Scientist: The target is a phosphoribosyltransferase domain-containing protein from Eubacteriales: MHDPHPTKKCLICRSSIYQDDSISYFVVRDTDVICGKCRRLLKPYPYPCRGEILYLYDDFLRNLLFQFKGQGDLALAPVFLNGQVERLKRRYRQMIIVPAPSVESENQQRGFVHLVEMFRSLDLPIYPVLYKKYPYKQATQSWQGRQAVWDVIGIHDAWLIKDKRILLVDDVMTSGMTLEACEARLHQAGARSVSRLVIASGRRKTRFHGRWKNMRKER

The starting minibinder is: MLKVLAKTDKGYTVDVKAVNVGDKVIVDIRVINKKGDIVFEETVEIDTFFSEVVKVEVETLSNGRVAVKLKRKRGNNIYIILPPLPQ

Here is the predicted structure of the unmutated complex.
């Protein structure tokens, strides 16, 4: 008797994948790259949403994304889809991945690389046709600036999108306005359909300010 | 239904029954000591994504924990790692 992968270590905490200090049972798949403890810290997104959002954005996930993107630790890329790849490959079969754009010109390529690495395991073509024309701060001063956000999103090689089933991917969604603009550009380019897949988003807010109440589709 | 009855080096009997249901497998696990006492019993539901489990095996890992290995027709194996059993 021997371990299936005796030296395999969690990419987050470096503990053995097959070790857990829990006194209960736990499940491990051959494709797991993080241990059971770290998997439990990636909390499923619990709110109704448009498209698919994998996780609730909390302090743990924020720190993980900072290590991956801010510190350039690309070895962490497989963590974000751990345990999800087989399901996601089936759900989005034959689609084309389009990453949401970055805002800074020098950072635009870096942002693209991180999204490509995050979603590489889905084995789908990736067409980085979207870009931001201007810094995001100009576009997000008020929500009356929704039209300005749309003007910020451009598209290269729009002919690649025509009649394609598009999977629009991003790491963190806050208000969804950027993704709406991306979807509009993709539809204008003739996409057959546009689906969303986002790694994380924050708590759904119910506010008396009125801005967020219109995002709920209940009633 | 898939069934395995195995003995560990320490004399525990591991009784596993598994049935595929849609995109999941339902696994009943019972562990019995030498005296005949049930020391662990659980029913575990696991996503198979419609790639059915075709074989169940029982292994002892290097740390002494018992693993129930689920081999699927296609795709990667799944392991249920049991609690540490009394020595």
């Amino acid at each position: 008797m021997h371990d299936p992968h005796p030296t395999k270590k969690c990419l987050i905490c470096r503990s053995s994948i097959y070790q857990d200090d829990s006194i209960s049972y736990f499940v491990v798949r051959d494709t797991d790259v993080i241990c059971g403890k770290c998997r439990r810290l990636l909390k499923p997104y619990p709110y109704p949403c448009r498209g698919e959002i994998l996780y609730l954005y909390d302090d743990f996930l924020r720190n993980l994304l900072f290590q991956f993107k801010g510190q350039g630790d690309l070895a962490l890329a497989p963590v974000f889809l751990n345990g999800q790849v087989e399901r996601l490959k089936r759900r989005y079969r034959q689609m084309i991945i389009v990453p949401a754009p970055s805002v800074e010109s020098e950072n635009q390529q870096r942002g693209f690389v991180h999204l490509v690495e995050m979603f590489r395991s889905l084995d789908l073509p990736i067409y980085p046709v979207l870009y931001k024309k201007y810094p995001y701060k100009q576009a997000t001063q008020s929500w009356q600036g929704r039209q300005a956000v749309w003007d910020v999103i451009g598209i290269h090689d729009a002919w690649l999108i025509k009649d394609k089933r598009i999977l629009l991917v991003d790491d963190v969604m806050t208000s969804g306005m950027t993704l709406e603009a991306c979807e509009a550009r993709l539809h204008q380019a003739g996409a057959r359909s546009v689906s969303r897949l986002v790694i994380a988003s924050g708590r759904r807010k119910t506010r008396f300010h009125g801005r967020w109440k219109n995002m709920r589709k209940e009633r | 239904m898939l069934k395995v009855l195995a003995k560990t080096d320490k004399g525990y009997t591991v009784d596993v029954k598994a049935v595929n249901v849609g995109d999941k497998v339902i696994v009943d696990i019972r562990v019995i000591n030498k005296k005949g006492d049930i020391v662990f019993e659980e029913t575990v539901e696991i996503d198979t994504f419609f790639s059915e489990v075709v074989k169940v095996e029982v292994e002892t890992l290097s740390n002494g924990r018992v693993a129930v290995k689920l081999k699927r027709k296609r795709g990667n194996n799944i392991y249920i790692i049991l609690p540490p059993l009394p020595q």

Colleague: All structures and outcomes here are computed predictions, untested by experiment.

Scientist: What does V44N do to the binder?

Colleague: It is predicted to weaken binding greatly. Binder V44, on strand 4, rests against target Y25, and with asparagine there the model finds no reliable arrangement for the complex. A polar amide probably suits that aromatic ring poorly. The starting design remains the incumbent.

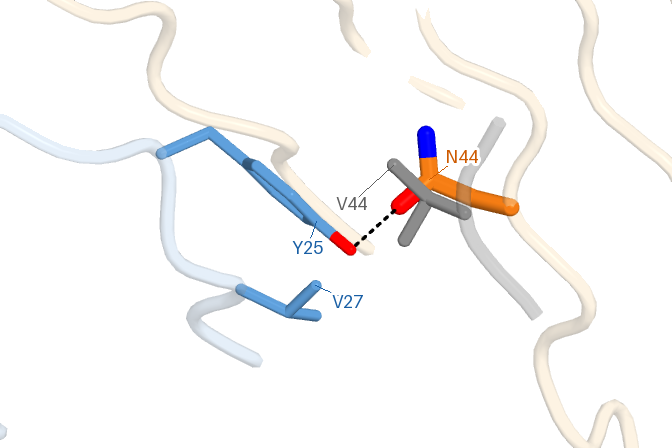
V44N is shown with target Y25 and V27, with the old side chain gray, the new one orange and target residues blue. Each close-up shows one of several predicted models, with close polar atoms joined by dashes; some don't hold up in repeat predictions, and the text doesn't count them.

Scientist: How about V4L+N63S+P83K?

Colleague: Predicted affinity is higher, and this becomes the incumbent. Binder loop residue 83 still touches target I23 and S24, leaves Y25, and gains a backbone hydrogen bond with S24. Lysine has the backbone NH that proline lacks, which may explain the gain, though the mutations are not separated. Binder L4 and S63 make no lasting target contact, while I81 now reaches target Y18 and V28.

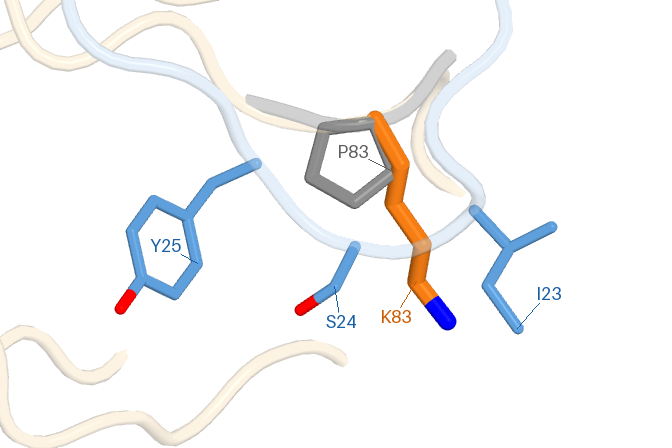
P83K is shown with target I23, S24 and Y25.

Scientist: What happens with E59M?

Colleague: Computed binding goes up, so M59 is carried forward. The glutamate on binder strand 5 has no stable partner on the target, whereas methionine lies against target P4. A flexible, nonpolar side chain plausibly suits the proline ring, outweighing the loss of binder F49's backbone hydrogen bond to target R90.

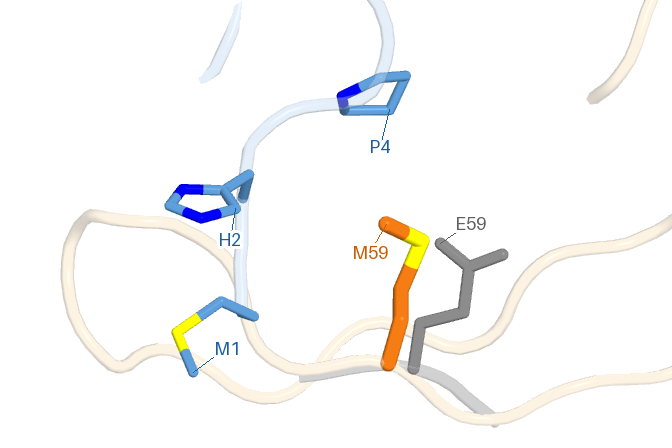
E59M is shown with target M1, H2 and P4.

Scientist: And M59T+Y79N+I81L?

Colleague: That design is predicted to bind much more weakly than the incumbent. Binder M59 and Y79 both cover target P4, and neither smaller, polar replacement does. On strand 7, N79 keeps its backbone pairing with target V28, and L81 keeps isoleucine's partners. Uncovering P4 is a likely cost, as is losing the backbone bond between binder T60 and target H2.

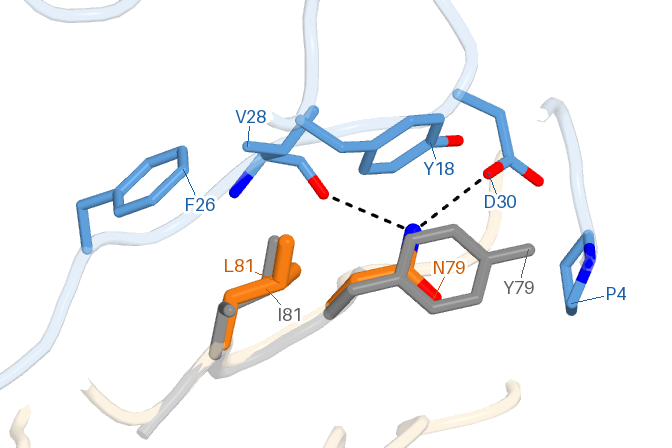
I81L and Y79N are shown with target P4, Y18, F26, V28 and D30.

Scientist: What comes of E42A+N76Y+N77H?

Colleague: By the model, it is less likely to bind, and the incumbent stays. Binder A42 cannot make glutamate's hydrogen bond to target S24, and H77 loses a side-chain bond to target D30 while keeping the backbone ones. Its loop neighbor Y76 trades target D30 for R29 and E86. The looser hold on D30 may matter, but binder M59 also leaves target P4.

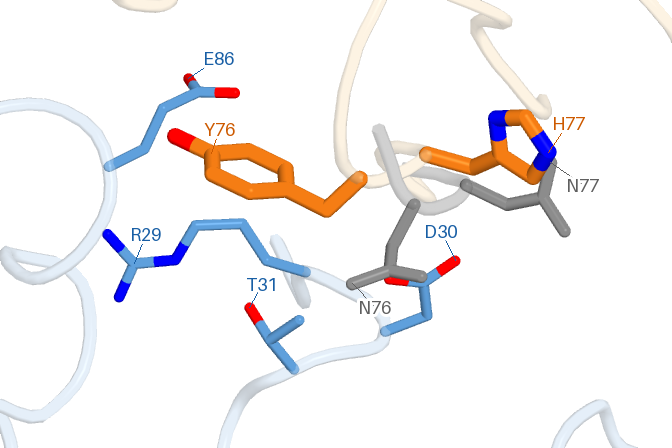
N77H and N76Y are shown with target R29, D30, T31 and E86.

Scientist: How does E42V+I46Q+S62K fare?

Colleague: It is predicted to bind more tightly and becomes the incumbent. On binder strand 4, Q46 keeps isoleucine's contact with target V27, and its amide adds a hydrogen bond to R29. Binder K62 gives up serine's side-chain bond to target D3 but lays its long chain along H2 and D3. Binder V42 stays on target Y25 without bonding to S24, and F49 regains its backbone bond to target R90. No single mutation can be credited.

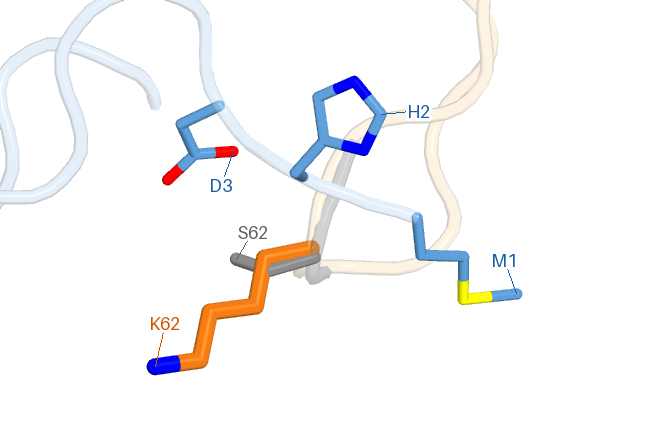
S62K is shown with target M1, H2 and D3.

Scientist: What about V44A+F49I+R72Y?

Colleague: Predicted affinity is lower than the incumbent's. Binder A44 no longer reaches target Y25. In the binder loop, F49 spans target helix residues E86, R87 and R90, but isoleucine touches only R90. On strand 6, Y72 loses arginine's salt bridge with target E86. Each mutation removes something, so any could contribute.

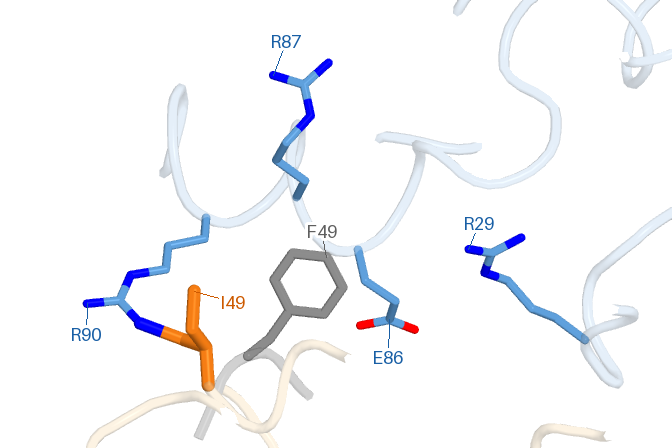
F49I is shown with target R29, E86, R87 and R90.

Scientist: And Q46F+F49W+I81L?

Colleague: Computed binding goes down sharply, so none is kept. Binder F46 still meets target V27 but cannot hydrogen-bond to R29. Binder W49 retains only R90 on the target helix, and L81 holds target F26 while losing Y18 and V28. The larger rings seem to fit less well, despite offering more nonpolar surface.

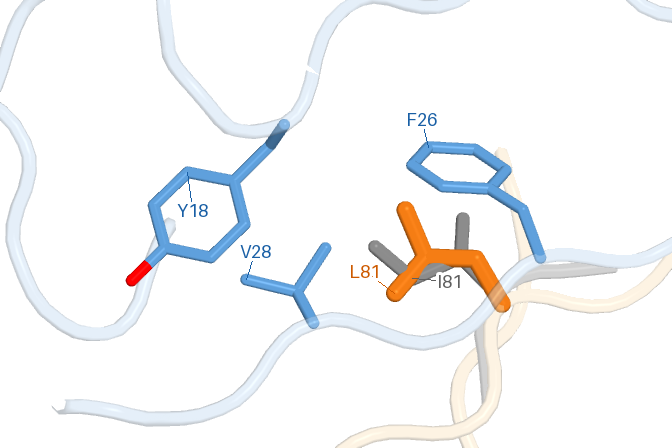
I81L is shown with target Y18, F26 and V28.

Scientist: What does Q46W+I78D+I80Y give?

Colleague: A design far less likely to bind than the incumbent, by the model. Binder W46 loses the hydrogen bond to target R29, and D78 only grazes that arginine, which isoleucine lies against. Binder Y80 reaches target Y25 and V27, but V42 and V44 come away from Y25. The added bulk may push strand 4 off the target.

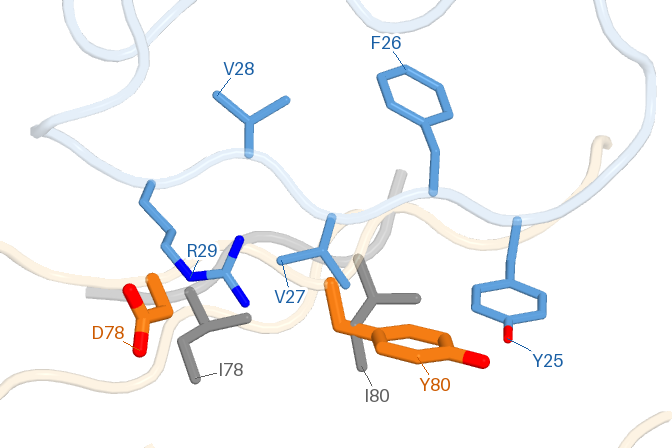
I80Y and I78D are shown with target Y25 through R29.

Scientist: What does I78D do alone?

Colleague: It is predicted to weaken binding, so I78 stays. An acid beside target R29 sounds attractive, and binder D78 does touch it, but forms no salt bridge. Binder Q46 and D47 also lose their hydrogen bonds to R29. Isoleucine may support the arginine's nonpolar stem and position it for those partners.

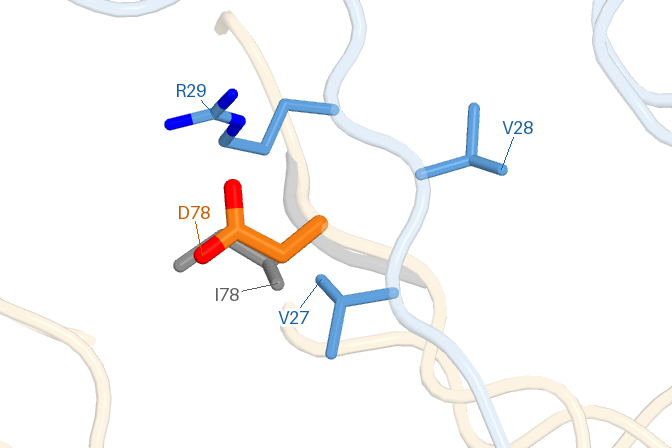
I78D is shown with target V27, V28 and R29.

Scientist: How about R72K+I80K+L82K?

Colleague: Predicted affinity is far lower, and the incumbent stands. The model cannot place this binder with confidence, so the new contacts are unknown. In the incumbent, R72 pairs with target E86, I80 rests on target Y25, and L82 only brushes the target. Charges at the nonpolar positions of strand 7 may disrupt its docking or the binder's own fold.

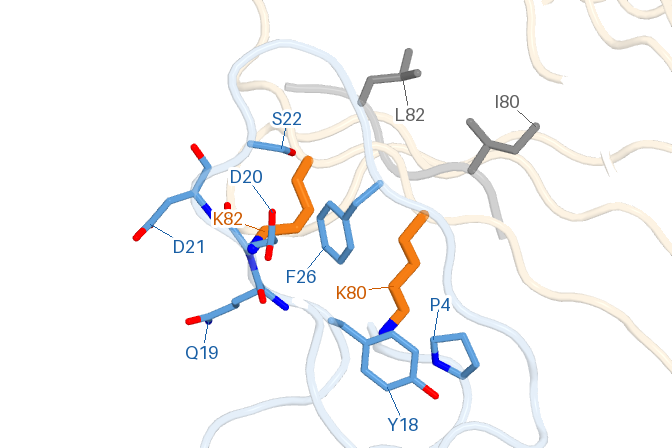
I80K and L82K are laid onto the incumbent's pose, with target P4, Y18 through S22, and F26.

Scientist: And T48A+F49W+K83E?

Colleague: This is predicted to bind much more weakly and is dropped. Binder residue 48 has little contact either way. Binder W49 still spans target E86, R87 and R90, but without the backbone bond to R90. Binder E83 loses target I23 and the backbone pairing with S24. Glutamate also has a backbone NH, so that group alone does not seem to guarantee the pairing.

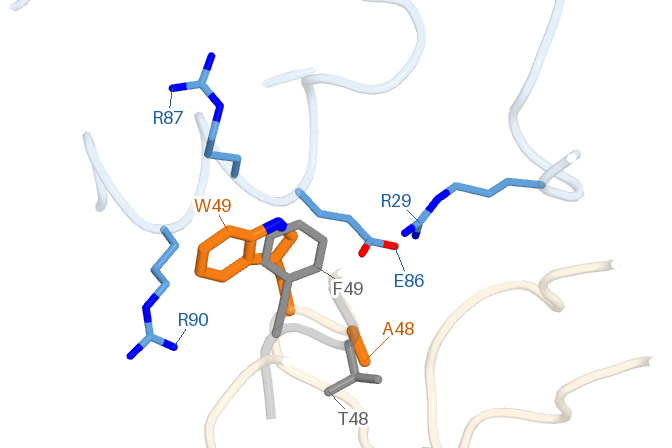
F49W and T48A are shown with target R29, E86, R87 and R90.

Scientist: What happens with F49L+K62R+L82I?

Colleague: Computed binding goes down relative to the incumbent. Binder R62 keeps lysine's contacts with target H2 and D3, and I82 is as peripheral as leucine. Binder L49 holds target E86 and R87 but loses R90 altogether. That suggests leucine lacks the ring's reach, although it is not changed alone.

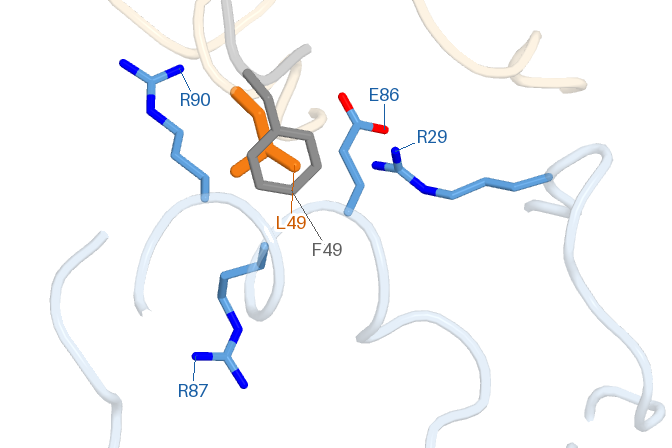
F49L is shown with target R29, E86, R87 and R90.

Scientist: How does F49M+R65Q+I78V compare?

Colleague: Its predicted affinity is much lower than the incumbent's. Binder M49 touches only E86 on the target helix. On strand 6, R65 bonds to the backbone of target D20 and leans on F26, whereas the shorter glutamine just skims that area. Binder V78 still meets target R29, but Q46 and D47 lose their bonds to it. The cost is probably spread across these patches.

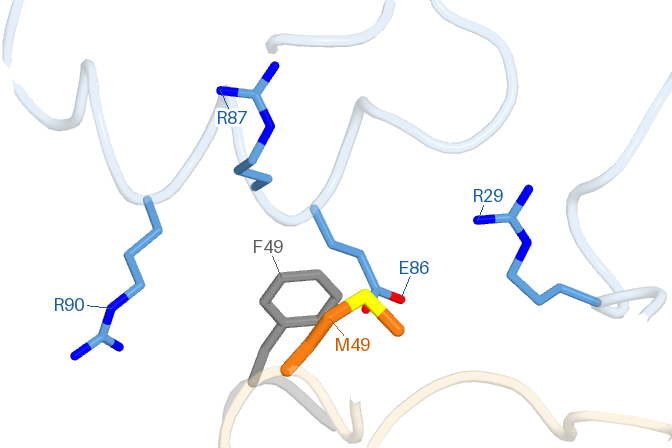
F49M is shown with target R29, E86, R87 and R90.

Scientist: What about R72Y by itself?

Colleague: The model makes it less likely to bind, so R72 stays. The binder arginine sits near the like charge of target R29, but forms a salt bridge with E86. Tyrosine makes no lasting target contact, and hydrogen bonds from binder D47 to target R29 and binder Y79 to target D30 disappear. The salt bridge appears to be worth the nearby repulsion.

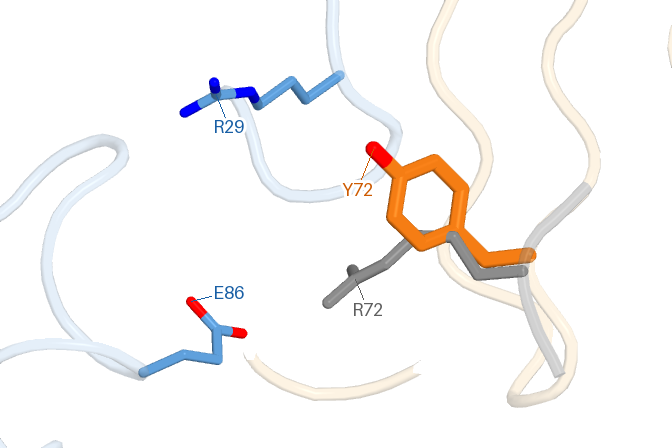
R72Y is shown with target R29 and E86.

Scientist: And F49D+N77V+I80L?

Colleague: Together they are predicted to weaken binding greatly, and are not kept. Binder D49 gains a salt bridge with target R90 but sits close to the negative E86. Binder V77 loses the side-chain bond to target D30, and L80 hardly reaches target Y25. Hydrogen bonds to target R29 go too. The new charge pair apparently cannot repay these losses.

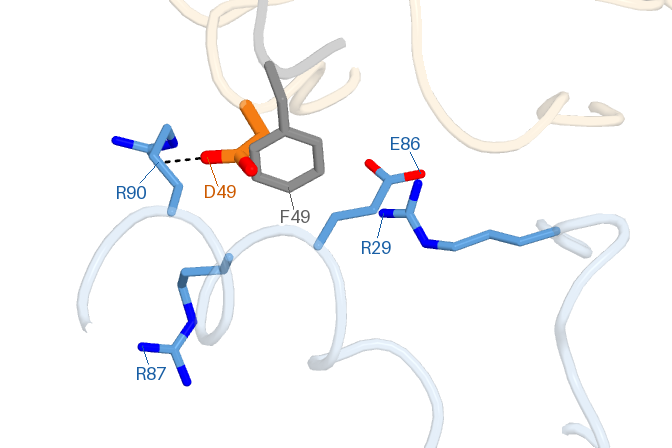
F49D is shown with target R29, E86, R87 and R90.

Scientist: What does Q46E+F49V+L61W do?

Colleague: Computed binding falls steeply, leaving the incumbent in place. Binder E46 forms a salt bridge with target R29, and W61 reaches target Y18 and V28, where leucine makes little contact. However, binder V49 loses the backbone bond to target R90, and M59 and T60 let go of target M1, H2 and P4. Tryptophan may displace that end of the target, but these mixed changes do not settle the cause.

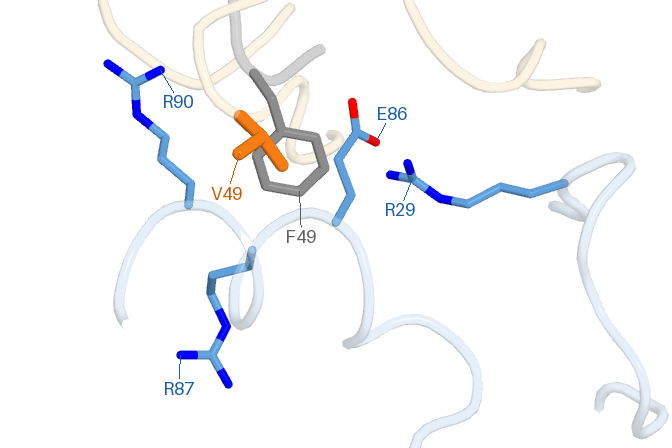
F49V is shown with target R29, E86, R87 and R90.

Scientist: Which design is best overall?

Colleague: The incumbent carrying V4L+E42V+I46Q+E59M+S62K+N63S+P83K, which is predicted to bind far more tightly than the start and has a confidently modelled interface: MLKLLAKTDKGYTVDVKAVNVGDKVIVDIRVINKKGDIVFEVTVEQDTFFSEVVKVEVMTLKSGRVAVKLKRKRGNNIYIILKPLPQ

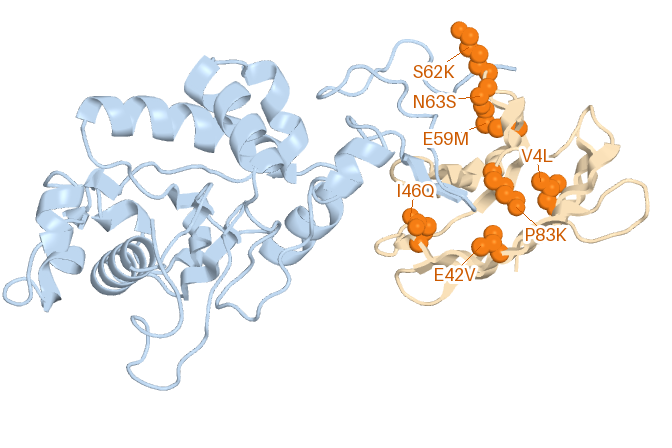
The final complex is shown with the target pale blue, the binder pale orange and side chains that differ from the start as orange spheres.

Scientist: What does this target want from a binder?

Colleague: The predictions favor backbone pairing along target S24 to D30, through binder N77, Y79, I81 and K83. Around it, they favor modest nonpolar side chains at binder 42, 44 and 80 against target Y25, with M59 and Y79 covering target P4, and T60 and K62 holding the target's first residues. Target R29 seems best served by nonpolar support from binder I78 and hydrogen bonds from Q46 and the D47 backbone. At the target helix, they favor binder R72 beside E86 and phenylalanine at binder 49, though its replacements all come with other mutations.

They disfavor asparagine at binder 44, aspartate at 78 and tyrosine at 72, each on its own. Less certainly, they argue against large rings at 46 or 61 and lysines at 80 and 82, and against adding a salt bridge at the expense of existing packing and backbone bonds.